The target is the small ubiquitin-related modifier from Brassicaceae.

Target sequence: MVSSSTTISASTASKSRSLTPQRKITLKVKTQQDGREDVYKIGYNAHMKKLMDACCTKRNFEKDTVRFIFGRKELKPRQTPAQLMMEEGDIIDLVTEQGGG

Starting minibinder sequence: NNSLLFRKKIELPHPFIIKDKGGDEVPIHAMAEIIGNRIIYHFYLKHPDTGKKLQDAGESDSSGPVSLKELEDEAKVIVENLDKENEVEPLN

Every structure and outcome described here comes from computation, not from measurement.

## Mutant 1: Val77 and Asn92

Val77→Gln/Asn92→Tyr is predicted to weaken binding greatly relative to the starting design, which remains the incumbent, or best design so far. The binder's helical Val77 rests against target Arg17 and Leu19, while its terminal Asn92 hydrogen-bonds to target Lys58 and the backbone of Glu37 and Val39. Glutamine adds polarity to a hydrophobic contact, and tyrosine may be too large to keep those bonds. The mutant has no reliable bound model, and either substitution could be responsible.

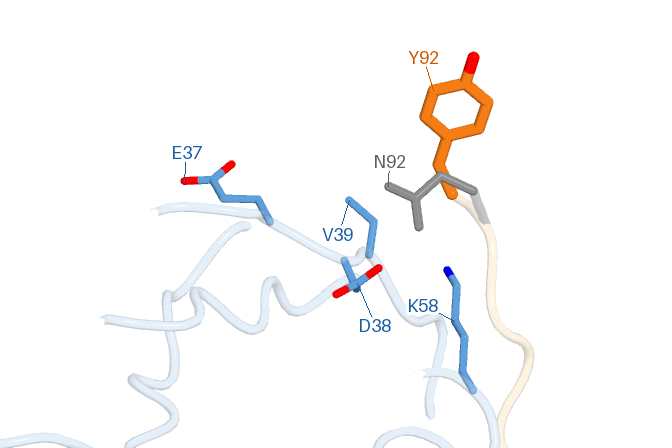
Asn92→Tyr with target Glu37, Asp38, Val39 and Lys58, showing the old side chain in gray, the new in orange and target residues in blue. In every panel, a dashed line is a polar contact in that particular model; some don't hold up in repeat predictions, and the text doesn't count them.

## Mutant 2: Glu87 and Glu89

Predicted binding falls sharply with Glu87→Val/Glu89→Asn. In the binder's tail, Glu87 only grazes target Lys24 and Lys41 through Gly43, whereas Glu89 pairs its backbone with that of target Lys41. Removing negative charges near these lysines may be costly, but the mutant's placement is uncertain and the two effects cannot be separated.

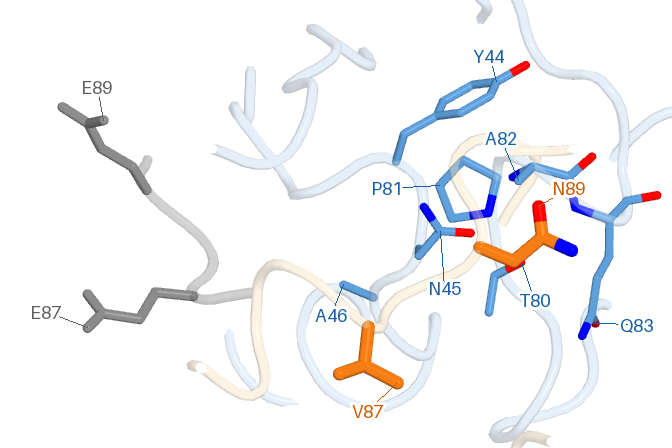
Glu87→Val/Glu89→Asn overlaid on the incumbent's pose, with target residues including Tyr44, Asn45, Ala46 and Gln83.

## Mutant 3: Gln55 and Glu89

Gln55→Leu/Glu89→Tyr is expected to bind far more weakly. Binder Gln55, on the fifth strand, hydrogen-bonds to target Gln22 and Asn45, which a leucine side chain cannot do. Tyrosine meanwhile replaces an acid beside target Lys41. No dependable complex emerges, and this pair alone cannot show which change matters.

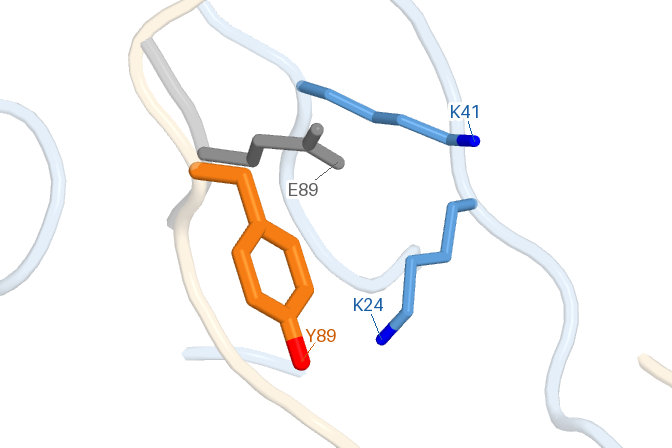
Glu89→Tyr beside target Lys24 and Lys41.

## Mutant 4: Pro90

Pro90→Ile leaves predicted binding about the same, so the incumbent stays. Isoleucine keeps this tail position's contact with target Tyr40 and also reaches Lys58. Elsewhere, binder Asp24 trades packing against target Arg78 for a hydrogen bond to target His47, and binder Val88 loses contact with target Ile42 and Leu51. The gains and losses may cancel.

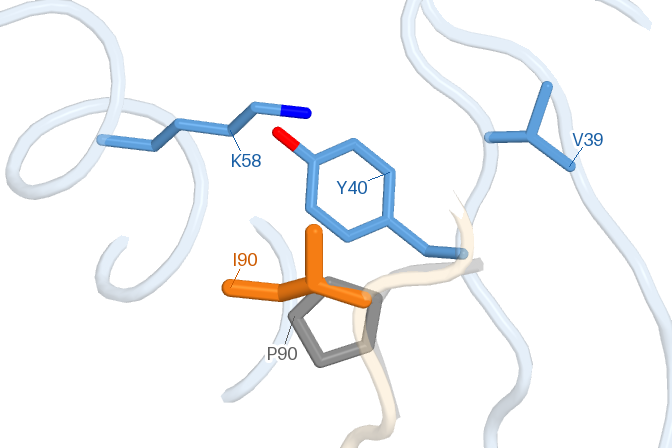
Pro90→Ile with target Val39, Tyr40 and Lys58.

## Mutant 5: Asp56

A large loss of binding is predicted for Asp56→Thr. This fifth-strand residue only brushes target Thr20 and Gln22, and the mutant cannot be placed reliably. Such slight contacts do not explain the result.

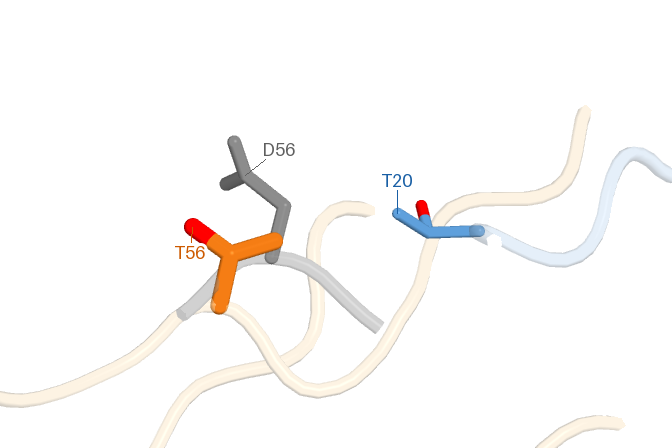
Asp56→Thr superimposed on the incumbent's pose near target Thr20.

## Mutant 6: Glu85

Glu85→Leu is predicted to weaken binding. Near the end of the binder's helix, Glu85 lies against target Gln22 and hydrogen-bonds to its backbone, while its own backbone bonds to target Lys24. Leucine cannot make the side-chain bond, a plausible cause, although its own contacts are unresolved.

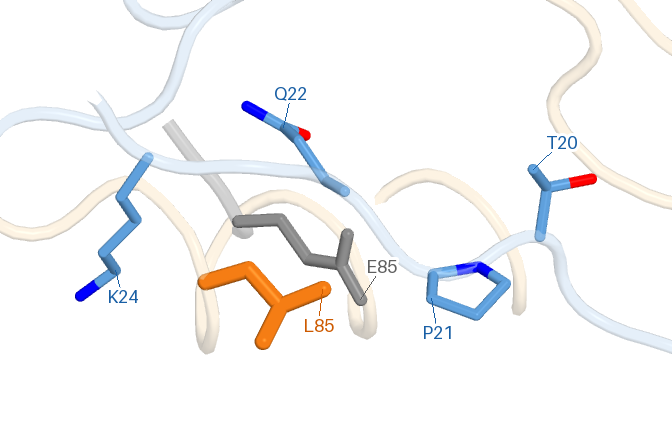
Glu85→Leu with target Thr20, Pro21, Gln22 and Lys24.

## Mutant 7: Val88

With Val88→Leu, modelled binding weakens. The tail's valine nestles among target Tyr40, Ile42, Lys50, Leu51 and Ala54, between a strand and a helix. Leucine is also hydrophobic, but is longer and branches farther from the backbone. Its position is uncertain, yet the loss suggests that this pocket selects for shape.

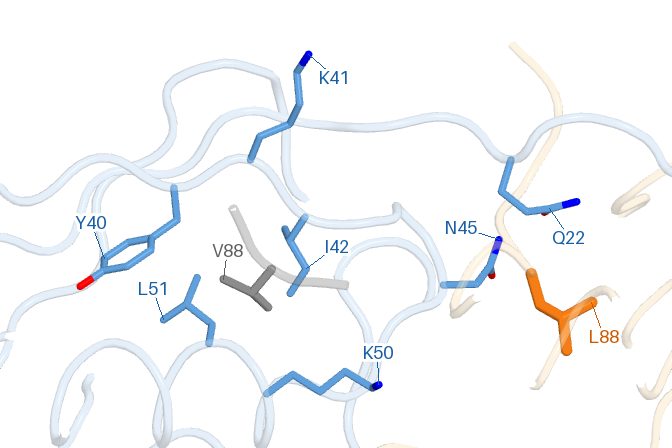
Val88→Leu overlaid on the incumbent's pose, with target residues including Tyr40, Ile42, Lys50 and Leu51.

## Mutant 8: Leu45

Leu45→Phe is predicted to weaken binding severely. Binder Leu45, on the fourth strand, sits against target Asn45. A rigid aromatic ring might crowd that contact or disturb the binder's own packing; there is no trustworthy bound structure to distinguish the two.

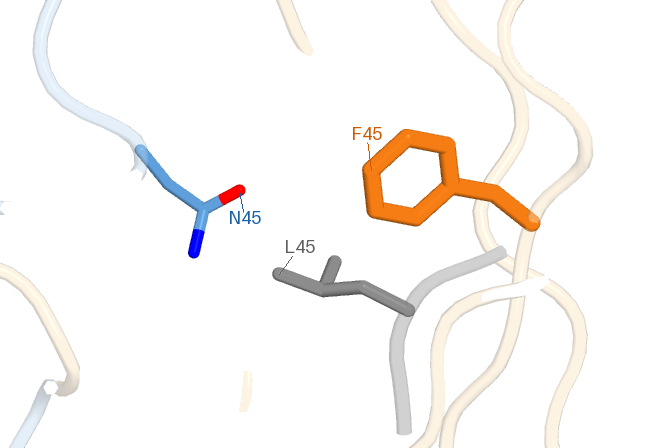
Leu45→Phe laid onto the incumbent's pose beside target Asn45.

## Mutant 9: Arg38 and Glu59

The pair Arg38→Tyr/Glu59→Phe lowers predicted affinity. Binder Arg38, on the fourth strand, has no consistent target contact, while Glu59 on the fifth pairs with the backbone of target Ser18. Phenylalanine could in principle keep that pairing. With the mutant's arrangement unresolved, the contacts leave the loss unexplained.

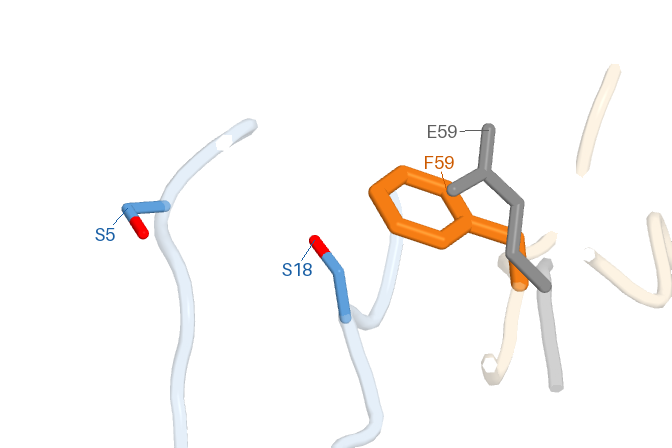
Glu59→Phe with target Ser5 and Ser18.

## Mutant 10: Asn81 and Asn92

Asn81→Asp/Asn92→Asp is predicted to weaken binding. Binder Asn81 touches target Leu19 from the helix, and binder Asn92 lies against target Asp38 while bonding to the neighbouring backbone. Aspartate has asparagine's size, but is charged and lacks its side-chain hydrogen-bond donor. That could be unfavorable at either site, though the new contacts cannot be established.

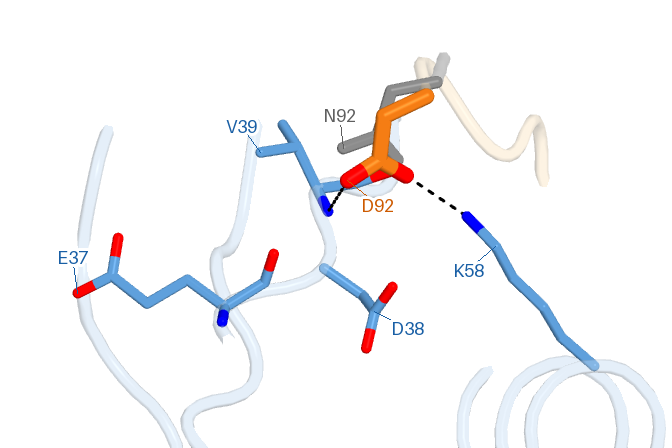
Asn92→Asp with target Glu37, Asp38, Val39 and Lys58.

## Mutant 11: Asp20

Weaker binding is computed for Asp20→His. On the binder's second strand, Asp20 makes only glancing contact with target His47. The mutant settles into no clear bound position, and that marginal contact offers little explanation.

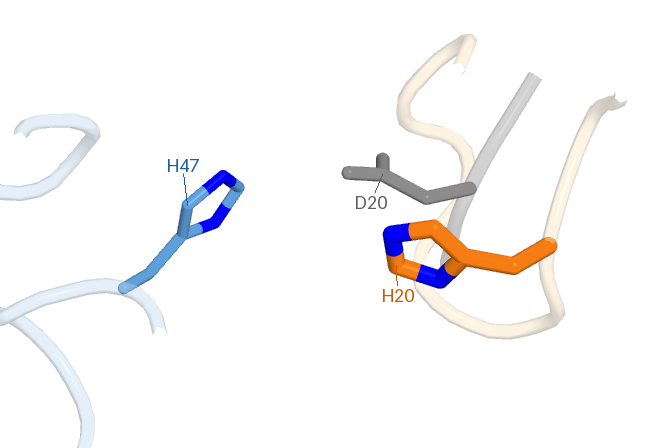
Asp20→His near target His47.

## Mutant 12: Gly58

Gly58→Phe is predicted to weaken binding greatly. The backbone of this fifth-strand glycine hydrogen-bonds to target Thr20, within a stretch where the two chains run side by side. A bulky ring may obstruct their close approach, though no reliable model confirms a clash.

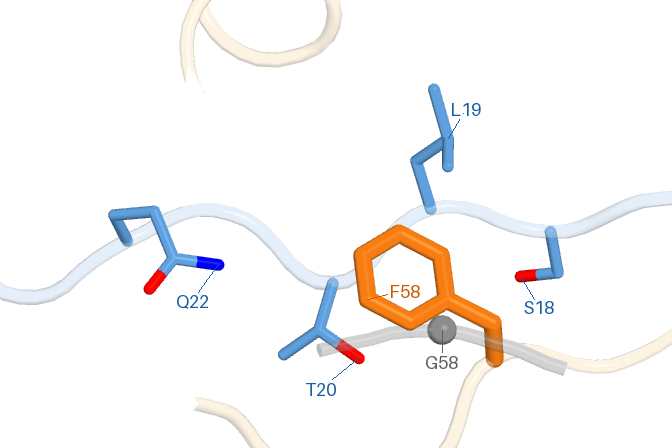
Gly58→Phe superimposed on the incumbent's pose, with target Ser18, Leu19, Thr20 and Gln22.

## Mutant 13: Gln55

Gln55→Ala is predicted to strengthen binding, and this mutant becomes the incumbent. Alanine gives up the hydrogen bonds to target Gln22 and Asn45 and hardly reaches either residue. However, the backbone of binder Asp56 gains a bond to target Gln22. A smaller side chain may let the strand settle more favorably, illustrating that a side-chain hydrogen bond is not always worth keeping.

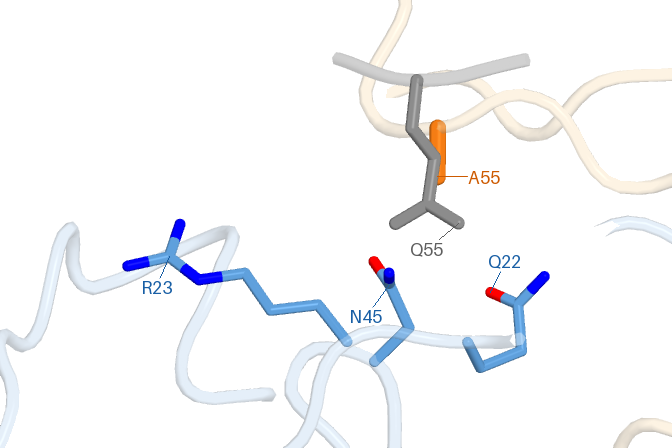
Gln55→Ala with target Gln22, Arg23 and Asn45.

## Mutant 14: Glu89

On the Ala55 background, Glu89→Asp sharply weakens predicted binding. The incumbent's contact here is a backbone pairing with target Lys41, and the mutant yields no dependable complex. Because aspartate keeps the charge, charge alone appears insufficient. Glutamate's reach, or its greater tolerance of an extended backbone, may matter.

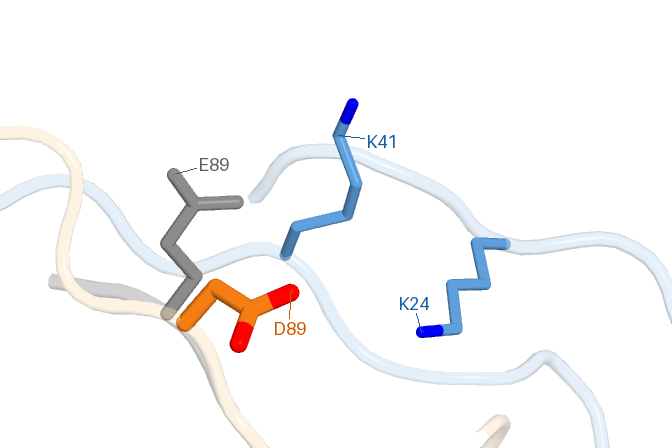
Glu89→Asp beside target Lys24 and Lys41.

## Mutant 15: Glu89

Glu89→Tyr alone is expected to weaken binding greatly. The pairing with target Lys41 can no longer be modelled with confidence. Tyrosine is thus harmful without the Leu55 of mutant 3. Since tyrosine generally suits extended strands, backbone preference alone seems unlikely to explain glutamate's advantage.

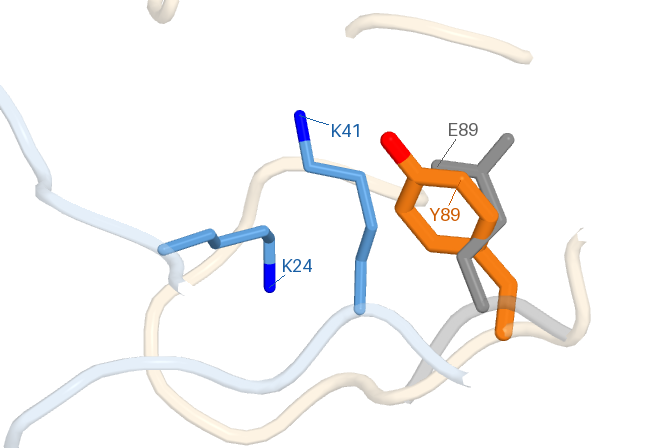
Glu89→Tyr with target Lys24 and Lys41.

## Mutant 16: Asn86 and Asn92

For Asn86→Tyr/Asn92→Gln, the prediction is much weaker binding. Binder Asn86 meets target Ala46 at the end of the binder's helix, where tyrosine may not fit. Glutamine keeps the amide at position 92 but extends it, possibly misaligning the bonds to target Glu37, Val39 and Lys58. The bound geometry is uncertain, and neither substitution is isolated.

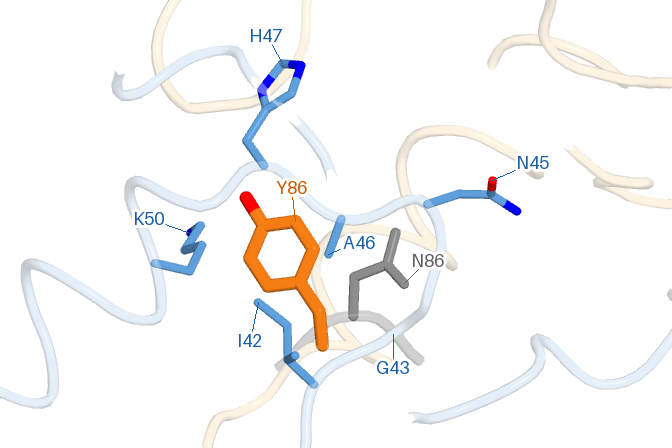
Asn86→Tyr with target residues including Asn45, Ala46, His47 and Lys50.

## Mutant 17: His47

His47→Asp strengthens predicted binding and joins Ala55 in the incumbent. In this binder loop, histidine lies against target Gln83; aspartate scarcely touches it, and binder Pro48 loses its contact there too. Elsewhere, binder Glu70 gains a salt bridge to target Lys15. The benefit may therefore come from a shift in how the binder sits, since local contacts diminish.

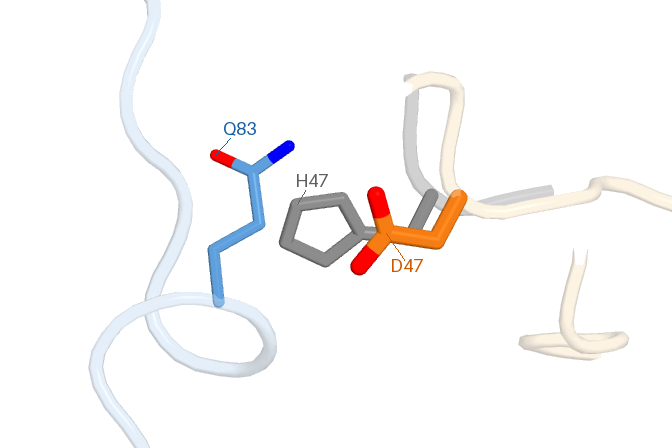
Binder His47→Asp beside target Gln83.

## Mutant 18: Ser60 and Asn81

Ser60→Ile/Asn81→Tyr is predicted to strengthen binding, and both substitutions are carried forward. On the binder's fifth strand, Ser60 only skims target Ser16, whereas isoleucine packs against target Lys15. On its helix, Tyr81 keeps the contact with target Leu19, extends to Thr20 and hydrogen-bonds to that residue's backbone. Binder Glu74 also gains packing against target Arg17. Both larger side chains plausibly bury more of this extended target segment, but neither can be credited alone.

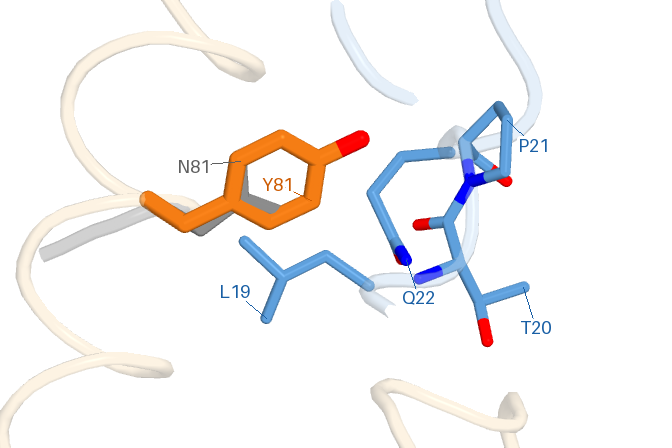
Asn81→Tyr with target Leu19, Thr20, Pro21 and Gln22.

## Mutant 19: Glu89

Made on the updated incumbent, Glu89→Tyr is predicted to weaken binding and is not kept. This time the complex is well defined, and tyrosine preserves the backbone pairing with target Lys41. The unchanged contact does not explain the loss, although reduced attraction to nearby target lysines is a possibility.

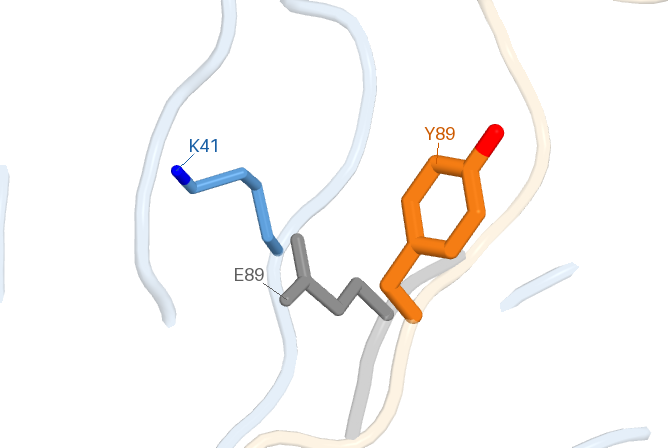
Glu89→Tyr beside target Lys41.

## What the target favors

The best design overall is mutant 18, carrying His47→Asp/Gln55→Ala/Ser60→Ile/Asn81→Tyr. It has a confidently modelled interface and is predicted to bind far more strongly than the starting design.

Final sequence: NNSLLFRKKIELPHPFIIKDKGGDEVPIHAMAEIIGNRIIYHFYLKDPDTGKKLADAGEIDSSGPVSLKELEDEAKVIVEYLDKENEVEPLN

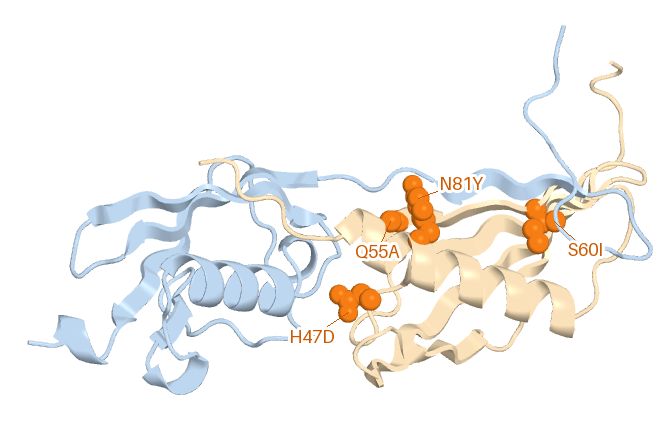
The whole final complex, with the target pale blue, the binder pale orange and side chains that differ from the start as orange spheres.

The predictions favor a binder that pairs its backbone with two target segments. In the first, binder residues 56 to 63 run along target Ser14 to Gln22. Small side chains are preferred at binder positions 55 and 58, alanine and glycine respectively, while Ile60 and Tyr81 are favored as a pair that adds packing. Acidic binder residues supply salt bridges: Glu70 to target Lys15, Glu74 to target Arg17 and, farther away, Asp24 to target Arg78. Glutamate outperforms leucine at binder position 85, and aspartate outperforms histidine at 47, where it rests against target Gln83 in the final model.

In the second, the binder's tail follows target Glu37 to Lys41. Here the predictions favor keeping the binder's compact, hydrophobic Val88 in the pocket between strand and helix, and glutamate at 89, where length and charge together may matter. Binder Pro90 and Leu91 provide nonpolar packing against target Tyr40, with isoleucine tolerated at 90. Binder Asn92 supplies a short amide for hydrogen bonding, although its replacements appear only in double mutants.

The predictions disfavor extra bulk at binder positions 45, 58 and 88, and aspartate or tyrosine at 89. They also disfavor Asp20→His and Asp56→Thr, so a residue that hardly contacts the target should not be assumed free to change.